Designing a minibinder against a PPOX class F420-dependent oxidoreductase

A tryptophan on a loop marks this site on a PPOX class F420-dependent oxidoreductase from Chloroflexota. Around it lie other aromatic rings and a stretch rich in lysine and arginine.

Target sequence: MATKTSPPSPVASASSPTRWMLMADARTAILTAEFVALTTYRLDGRAVTTPVWAAAEDGRLYIFSNAKAGKVKRLRNSGRATLAPCTFAGKITGSEHPAEAVLLPADQMPRVWQRLIKKYGLPARAFAFYDWLRNRIGMEPSAGIEVRLTP

Starting design, 65 residues: EEEDGSDAQDIFLARFMSTFSRLVRELRRLRRDGGGSRRRYRRILRLLIRLILYFLLYILLEIRQ

In silico complex, binder last:
Amino acid sequence: MATKTSPPSPVASASSPTRWMLMADARTAILTAEFVALTTYRLDGRAVTTPVWAAAEDGRLYIFSNAKAGKVKRLRNSGRATLAPCTFAGKITGSEHPAEAVLLPADQMPRVWQRLIKKYGLPARAFAFYDWLRNRIGMEPSAGIEVRLTP
Amino acid sequence: EEEDGSDAQDIFLARFMSTFSRLVRELRRLRRDGGGSRRRYRRILRLLIRLILYFLLYILLEIRQ
């Protein structure tokens, strides 16, 4: 009579569904990493990767950069980005995750510094003061970057 | 070209933070232990010098554009 008693147990397929757990672990690793490797792309599609200070808030990352940096110029052309946790030397230590980056208006820089200071403390205060000093003497202020991990 | 010097600042920024983290750990150990050896004080001095160096290198690269 009826030989089908229940749907198959998920035990055999559990290793495949653990991919979403690995993706969630990758997201968490990036949002909590001391340093993050930010990859941005040239117009011809070539990737450029550098380590950055990144502070997480509400699932997004906040980064400061010299306004004349190559990554800022590349982000003006395309917000496409990739994130991964890394060492201070830029060696990737975890899974890469696709992302979208946006250059923030200048009036958002205090918010960017506030987040960085919360995470990094005195070192970030030193660089925030340097940025304030540069602005006071007429030099170009830092660019702020907001990065979200895309599904 | 325009991509080289500015992106190199990212490495000095990360090295600055890493050096600072090590300095804080050494200072915590010094306080916890109620003092330290001559070797520990020399290490702390070297870390302070590195912090200054990485900050100055960051500034220098910015000036060069």

The binder lays its first helix across the target's Trp53, and its second against the target's Phe127 and Tyr130. Each candidate carries replacements in the binder and is compared with the parent, the best design so far. All structures and effects on binding here come from computation, and none has been measured.

What happens with L13K and E62R? The candidate comes out far behind in the prediction, with no reliable placement on the target. In the parent, Leu13 rests against the target's Trp53, Phe64 and Phe127, and Glu62 forms a salt bridge with the target's Arg134. A positive charge plausibly suits neither spot, but the effects cannot be separated.

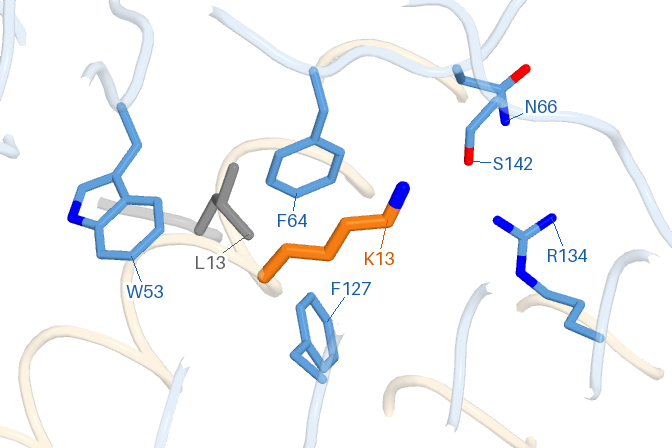
L13K near the target's Trp53, Phe64 and Phe127, with the old side chain gray, the new one orange and target residues blue. Throughout, dashed lines are the polar contacts of just the one model drawn; the description keeps to bonds found in a majority of the models.

How do D10Q and L13Q fare together? They are predicted to diminish binding greatly. Binder Gln13 keeps leucine's aromatic neighbors, but Gln10 only grazes the target, giving up aspartate's hydrogen bond to Thr50 and salt bridge to Lys71. Binder Asp7 also loses its bridge to the target's Arg74. The contacts point toward position 10, without proving it.

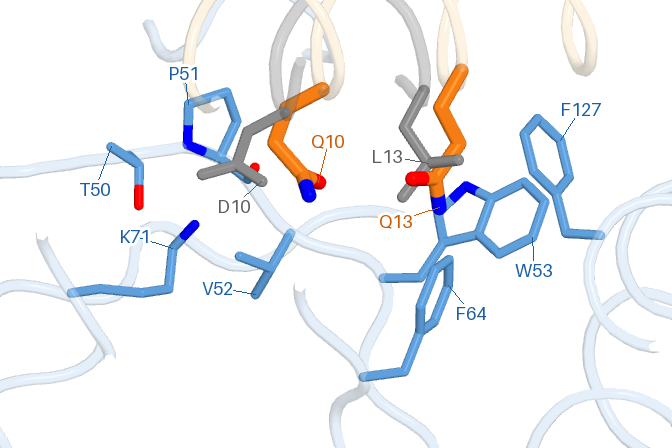
D10Q and L13Q with the target's Thr50, Trp53, Phe64, Lys71 and Phe127.

What about E62H alone? It is predicted to be severely damaging, and the model finds no dependable pose. Binder Glu62, late in the second helix, bonds to the target's Tyr130 and Arg134. A largely uncharged histidine presumably cannot substitute for that acid.

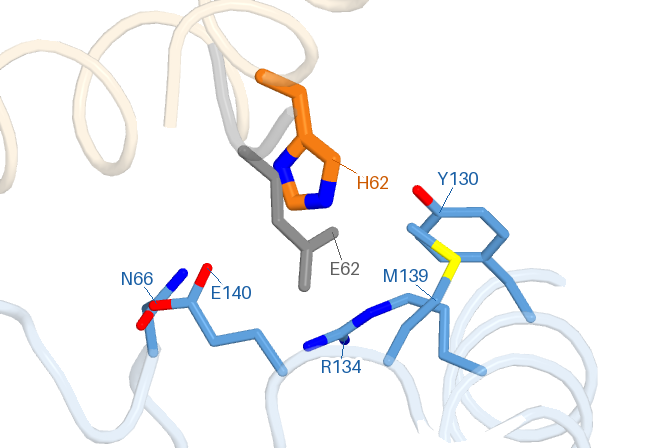
E62H beside the target's Asn66, Tyr130 and Arg134.

Where do D10K and I11Q lead? This candidate falls far behind in the prediction, again without a trustworthy pose. The binder gives up Ile11, which lies against the target's Pro51, and puts lysine where aspartate paired with the target's Lys71. Charge repulsion may contribute.

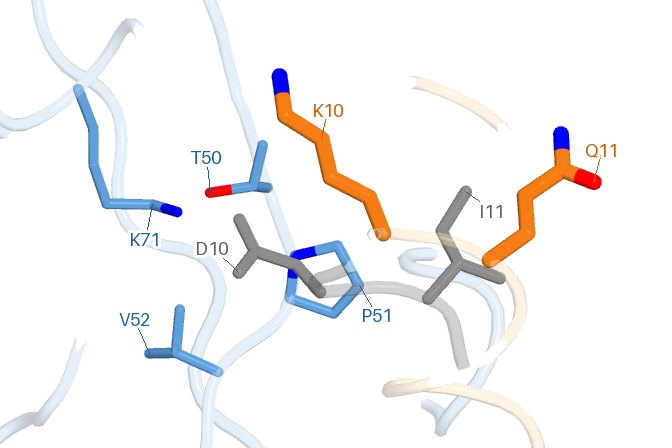
D10K and I11Q near the target's Thr50, Pro51 and Lys71.

What does S6L do at the start of the first helix? It is predicted to boost binding, and the candidate becomes the parent. Serine merely brushes the target's Lys68, Ala69 and Gly70, whereas leucine settles against Asn66 and Ala69. The larger nonpolar side chain probably covers surface that serine leaves open.

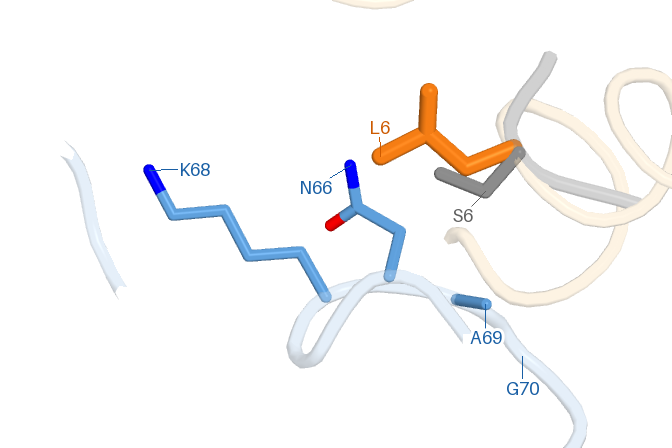
S6L with the target's Asn66, Lys68, Ala69 and Gly70.

And L13Q combined with S21R? The candidate comes out ahead in the prediction, and both replacements are carried forward. Binder Gln13 retains leucine's contacts, while Arg21 forms a salt bridge with the target's Glu34, which serine scarcely reached. That charge pair may help, though neither replacement is tested alone. Evidently glutamine at 13 need not be harmful.

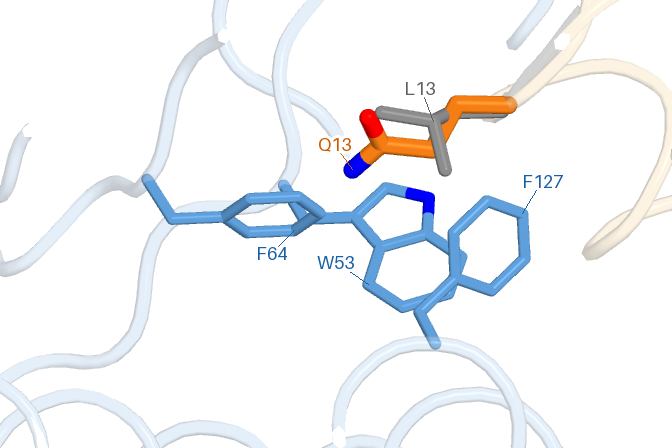
L13Q among the target's Trp53, Phe64 and Phe127.

What follows from D7G and S18A? The candidate is predicted to bind more weakly. Binder Ala18 still meets the target's Phe88, but Gly7 loses aspartate's salt bridges to Lys71 and Arg74 and its hydrogen bonds to the Gly70 and Lys71 backbone. Removing this acid is the likelier cause, and glycine may also loosen the helix.

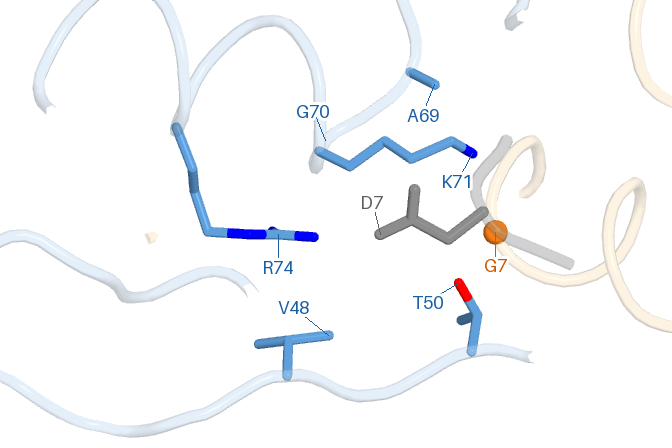
D7G beside the target's Thr50, Gly70, Lys71 and Arg74.

How does the design respond to D10A and E62I? The pair is predicted to be highly damaging, and the binder shifts. Its Ala10 touches the target's Pro51 and its Ile62 leans on Tyr130 and Arg134, but the salt bridges from these positions to Lys71 and Arg134 disappear. Nonpolar contact seems a poor exchange for them.

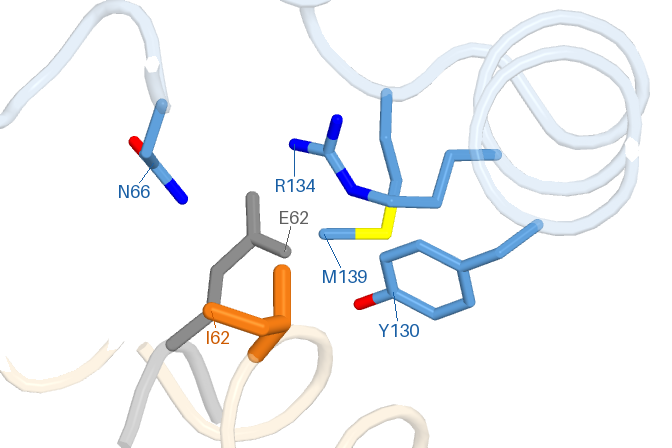
E62I with the target's Asn66, Tyr130, Arg134 and Met139.

What is the effect of D7E with M17Q? They are predicted to be tolerated, with no real gain, so the parent stays. Binder Glu7 keeps the bridge to the target's Arg74, though not to Lys71. Binder Gln17 loses methionine's contact with Pro123, but still reaches Phe35, Trp53 and Tyr120 and hydrogen-bonds to Glu34. Both appear to preserve much of the original role.

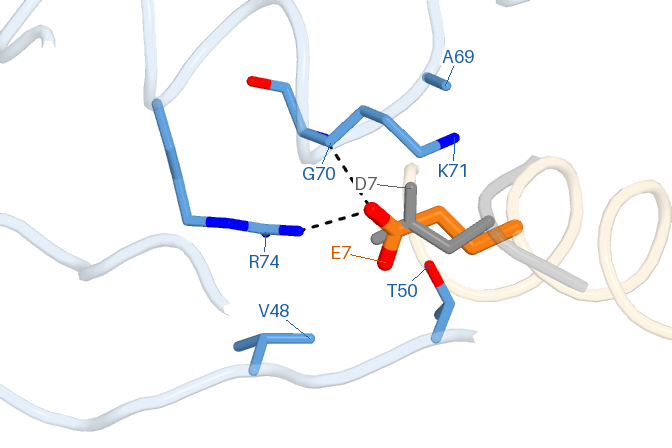
D7E near the target's Thr50, Gly70, Lys71 and Arg74.

How do A14N and M17L compare with the parent? This candidate is predicted to bind more tightly and takes over as parent. Like alanine, binder Asn14 touches the target's Phe35 and Phe88, but it adds hydrogen bonds to Trp53 and the backbone of Pro51 and Phe88. Binder Leu17 keeps methionine's partners and adds Glu34. These gains may outweigh the hydrogen bonds lost from binder Asp10 and Gln13, although the credit cannot be divided.

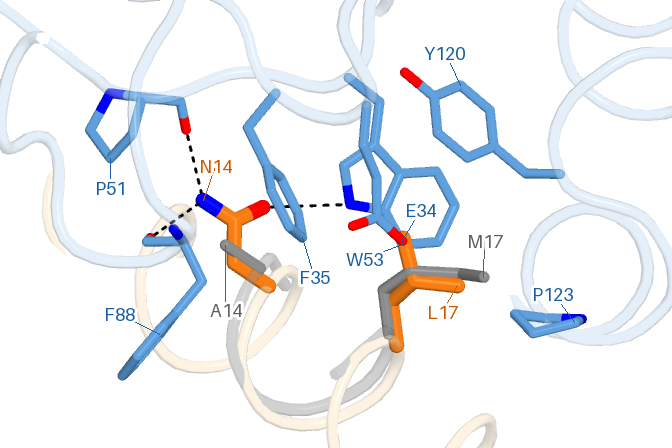
A14N and M17L with the target's Phe35, Pro51, Trp53, Phe88 and Tyr120.

What do F20W and E62N bring? The candidate lands behind in the prediction. Binder Trp20 meets the target's Leu122 and Pro123, just as phenylalanine does. Binder Asn62 hydrogen-bonds to Asn66 and Arg134 but cannot form glutamate's salt bridge, so the missing charge is a reasonable suspect.

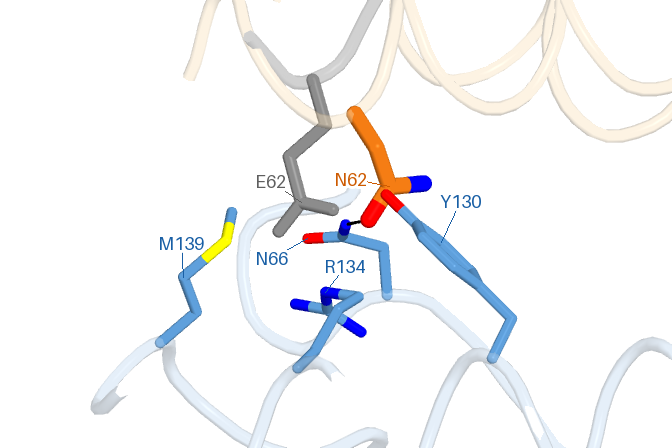
E62N beside the target's Asn66, Tyr130 and Arg134.

And if the binder takes N14S and L17N? Predicted binding is greatly diminished. Its Ser14 touches only the target's Phe88, with asparagine's hydrogen bonds gone, and its Asn17 keeps Phe35 and Trp53 but loses Glu34, Tyr120 and Pro123. Both side chains probably lack the reach or shape needed here.

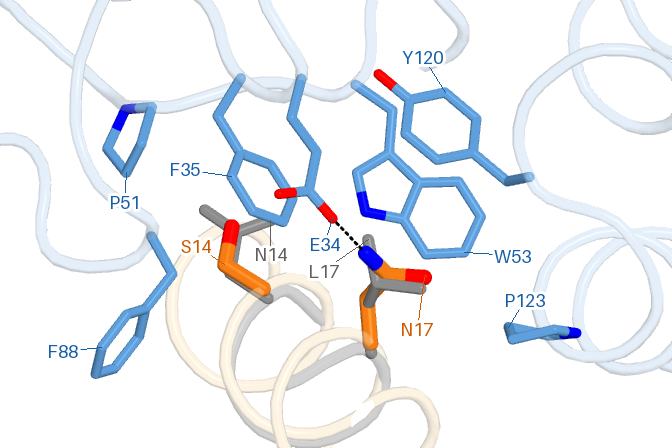
N14S and L17N with the target's Phe35, Pro51, Trp53, Phe88 and Tyr120.

What comes of Q13M and I59F? They are predicted to be damaging. Binder Met13 keeps the target's Trp53, Phe64 and Phe127 as neighbors, and binder Phe59 keeps Tyr130. A few contacts change elsewhere, including a lost bridge from binder Asp4 to the target's Arg42, but they offer no clear explanation.

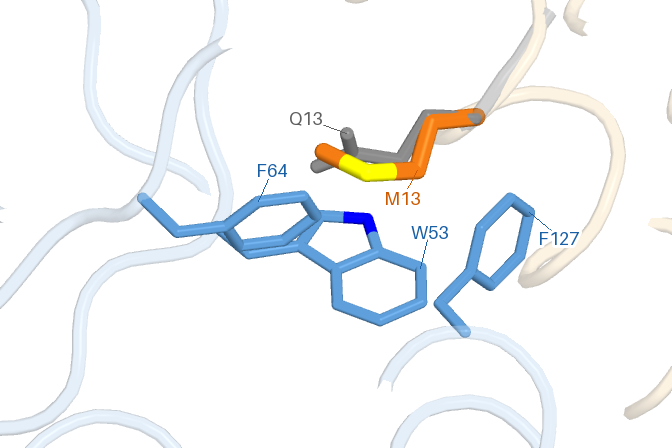
Q13M among the target's Trp53, Phe64 and Phe127.

What does D10N change? The candidate comes out about level in the prediction, and the parent is kept. Binder Asn10 stays against the target's Pro51 and exchanges the Lys71 salt bridge for a hydrogen bond. In this parent, a polar group of aspartate's size seems sufficient without the charge.

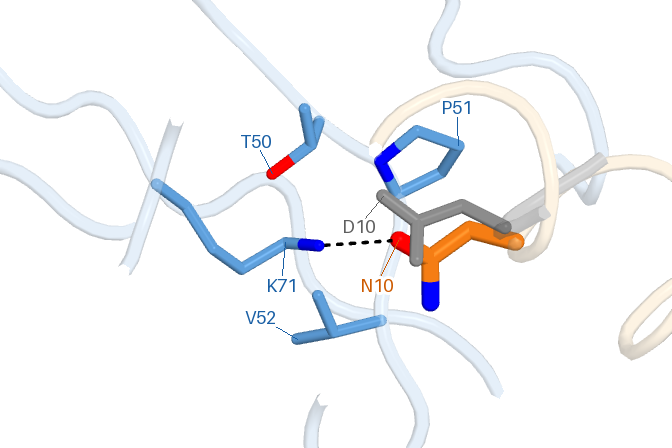
D10N near the target's Pro51 and Lys71.

How does L17S perform? It is predicted to diminish binding. Binder Ser17 touches the target's Phe35 and Trp53 but, unlike leucine, misses Glu34, Tyr120 and Pro123. Since the longer, polar glutamine was tolerated in an earlier pair, reach may matter more here than hydrophobicity.

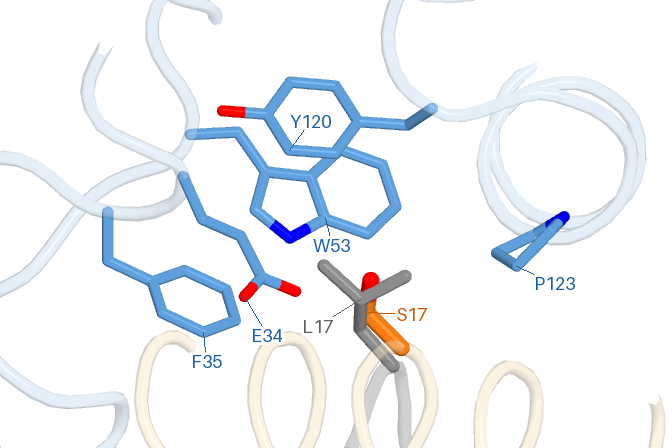
L17S with the target's Glu34, Phe35, Trp53, Tyr120 and Pro123.

What results from G5N with D10P? The candidate is predicted to bind more weakly. Binder Asn5 finds no lasting contact where glycine had little, and Pro10 keeps the target's Pro51 but has no bond to Lys71. Proline may also distort the helix, which would fit binder Asn14 losing its hydrogen bond to the Pro51 backbone.

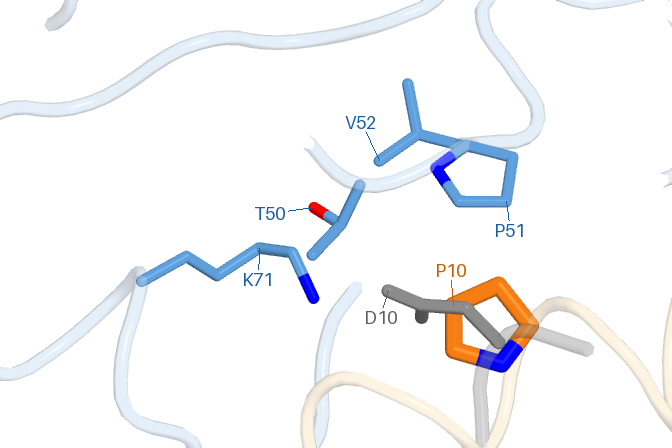
D10P beside the target's Pro51 and Lys71.

Where do L6D and I11V leave the design? It comes out behind in the prediction. In the parent, Leu6 rests on the target's Asn66, Lys68 and Ala69, and Ile11 on Phe88 and Ala89. Neither replacement stays in touch with the target, suggesting a cost from lost nonpolar bulk.

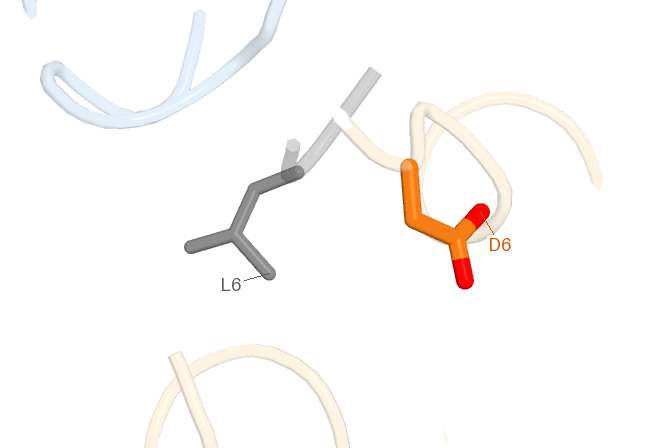
L6D with the old binder laid onto the new pose, and no target residue near enough to be drawn.

What about D7E paired with Q13L? Together they are predicted to be damaging. Binder Glu7 retains aspartate's polar bonds, and Leu13 meets the same target rings as glutamine. Binder Asp4 loses its bridges to the target's Arg42 and Arg74, which may matter, but the contacts at the replaced positions explain little.

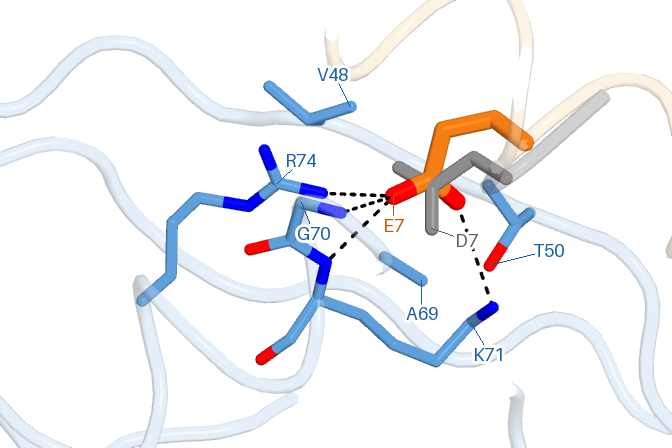
D7E with the target's Thr50, Gly70, Lys71 and Arg74.

How does F55D affect the second helix? The candidate is predicted to bind far more weakly. Binder Phe55 covers the target's Ala126, Phe127 and Tyr130, whereas aspartate reaches only Tyr130. Its new hydrogen bond there apparently cannot compensate for a small charged group replacing a ring on a nonpolar patch.

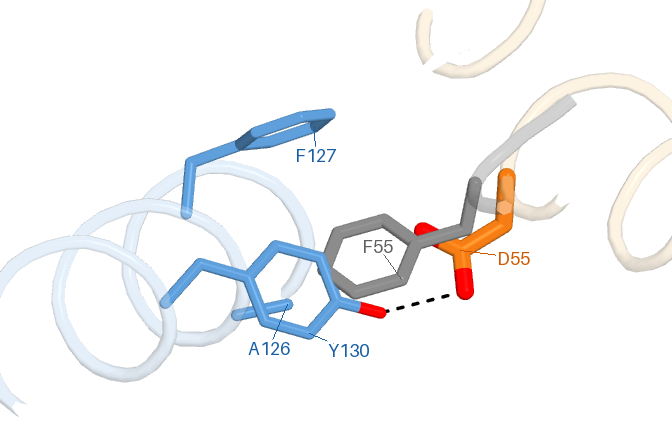
F55D beside the target's Ala126, Phe127 and Tyr130.

The best design overall carries S6L, L13Q, A14N, M17L and S21R. It comes out far ahead of the start in the prediction, and its interface is modelled with confidence.

Final sequence: EEEDGLDAQDIFQNRFLSTFRRLVRELRRLRRDGGGSRRRYRRILRLLIRLILYFLLYILLEIRQ

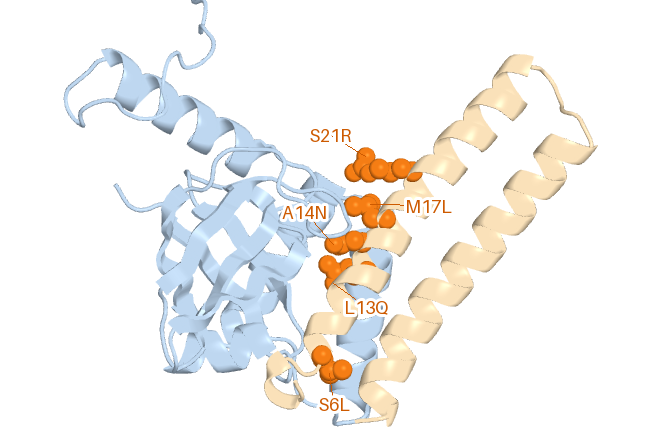
The final complex, with the target pale blue, the binder pale orange and side chains that differ from the start as orange spheres.

So what does this target want from a binder? Early in the first helix, the predictions favor leucine at 6 against the target's Asn66 and Ala69, an acid at 7 facing Lys71 and Arg74, and aspartate or asparagine at 10 beside Lys71. Around the target's Trp53, they favor a hydrogen-bonding asparagine at 14 and a side chain with leucine's reach at 17. Isoleucine at 11, glutamine at 13 and arginine at 21, opposite the target's Glu34, also belong to the favored design. The evidence for positions 7, 11, 13, 14 and 21 comes only from paired replacements.

On the second helix, the predictions favor a nonpolar ring at 55 over the target's Phe127 and Tyr130, and glutamate at 62 for Arg134. They argue against removing the acid at 7 or 62, shrinking the side chain at 17, placing aspartate at 55, or giving position 10 a side chain unlike aspartate in size or polarity.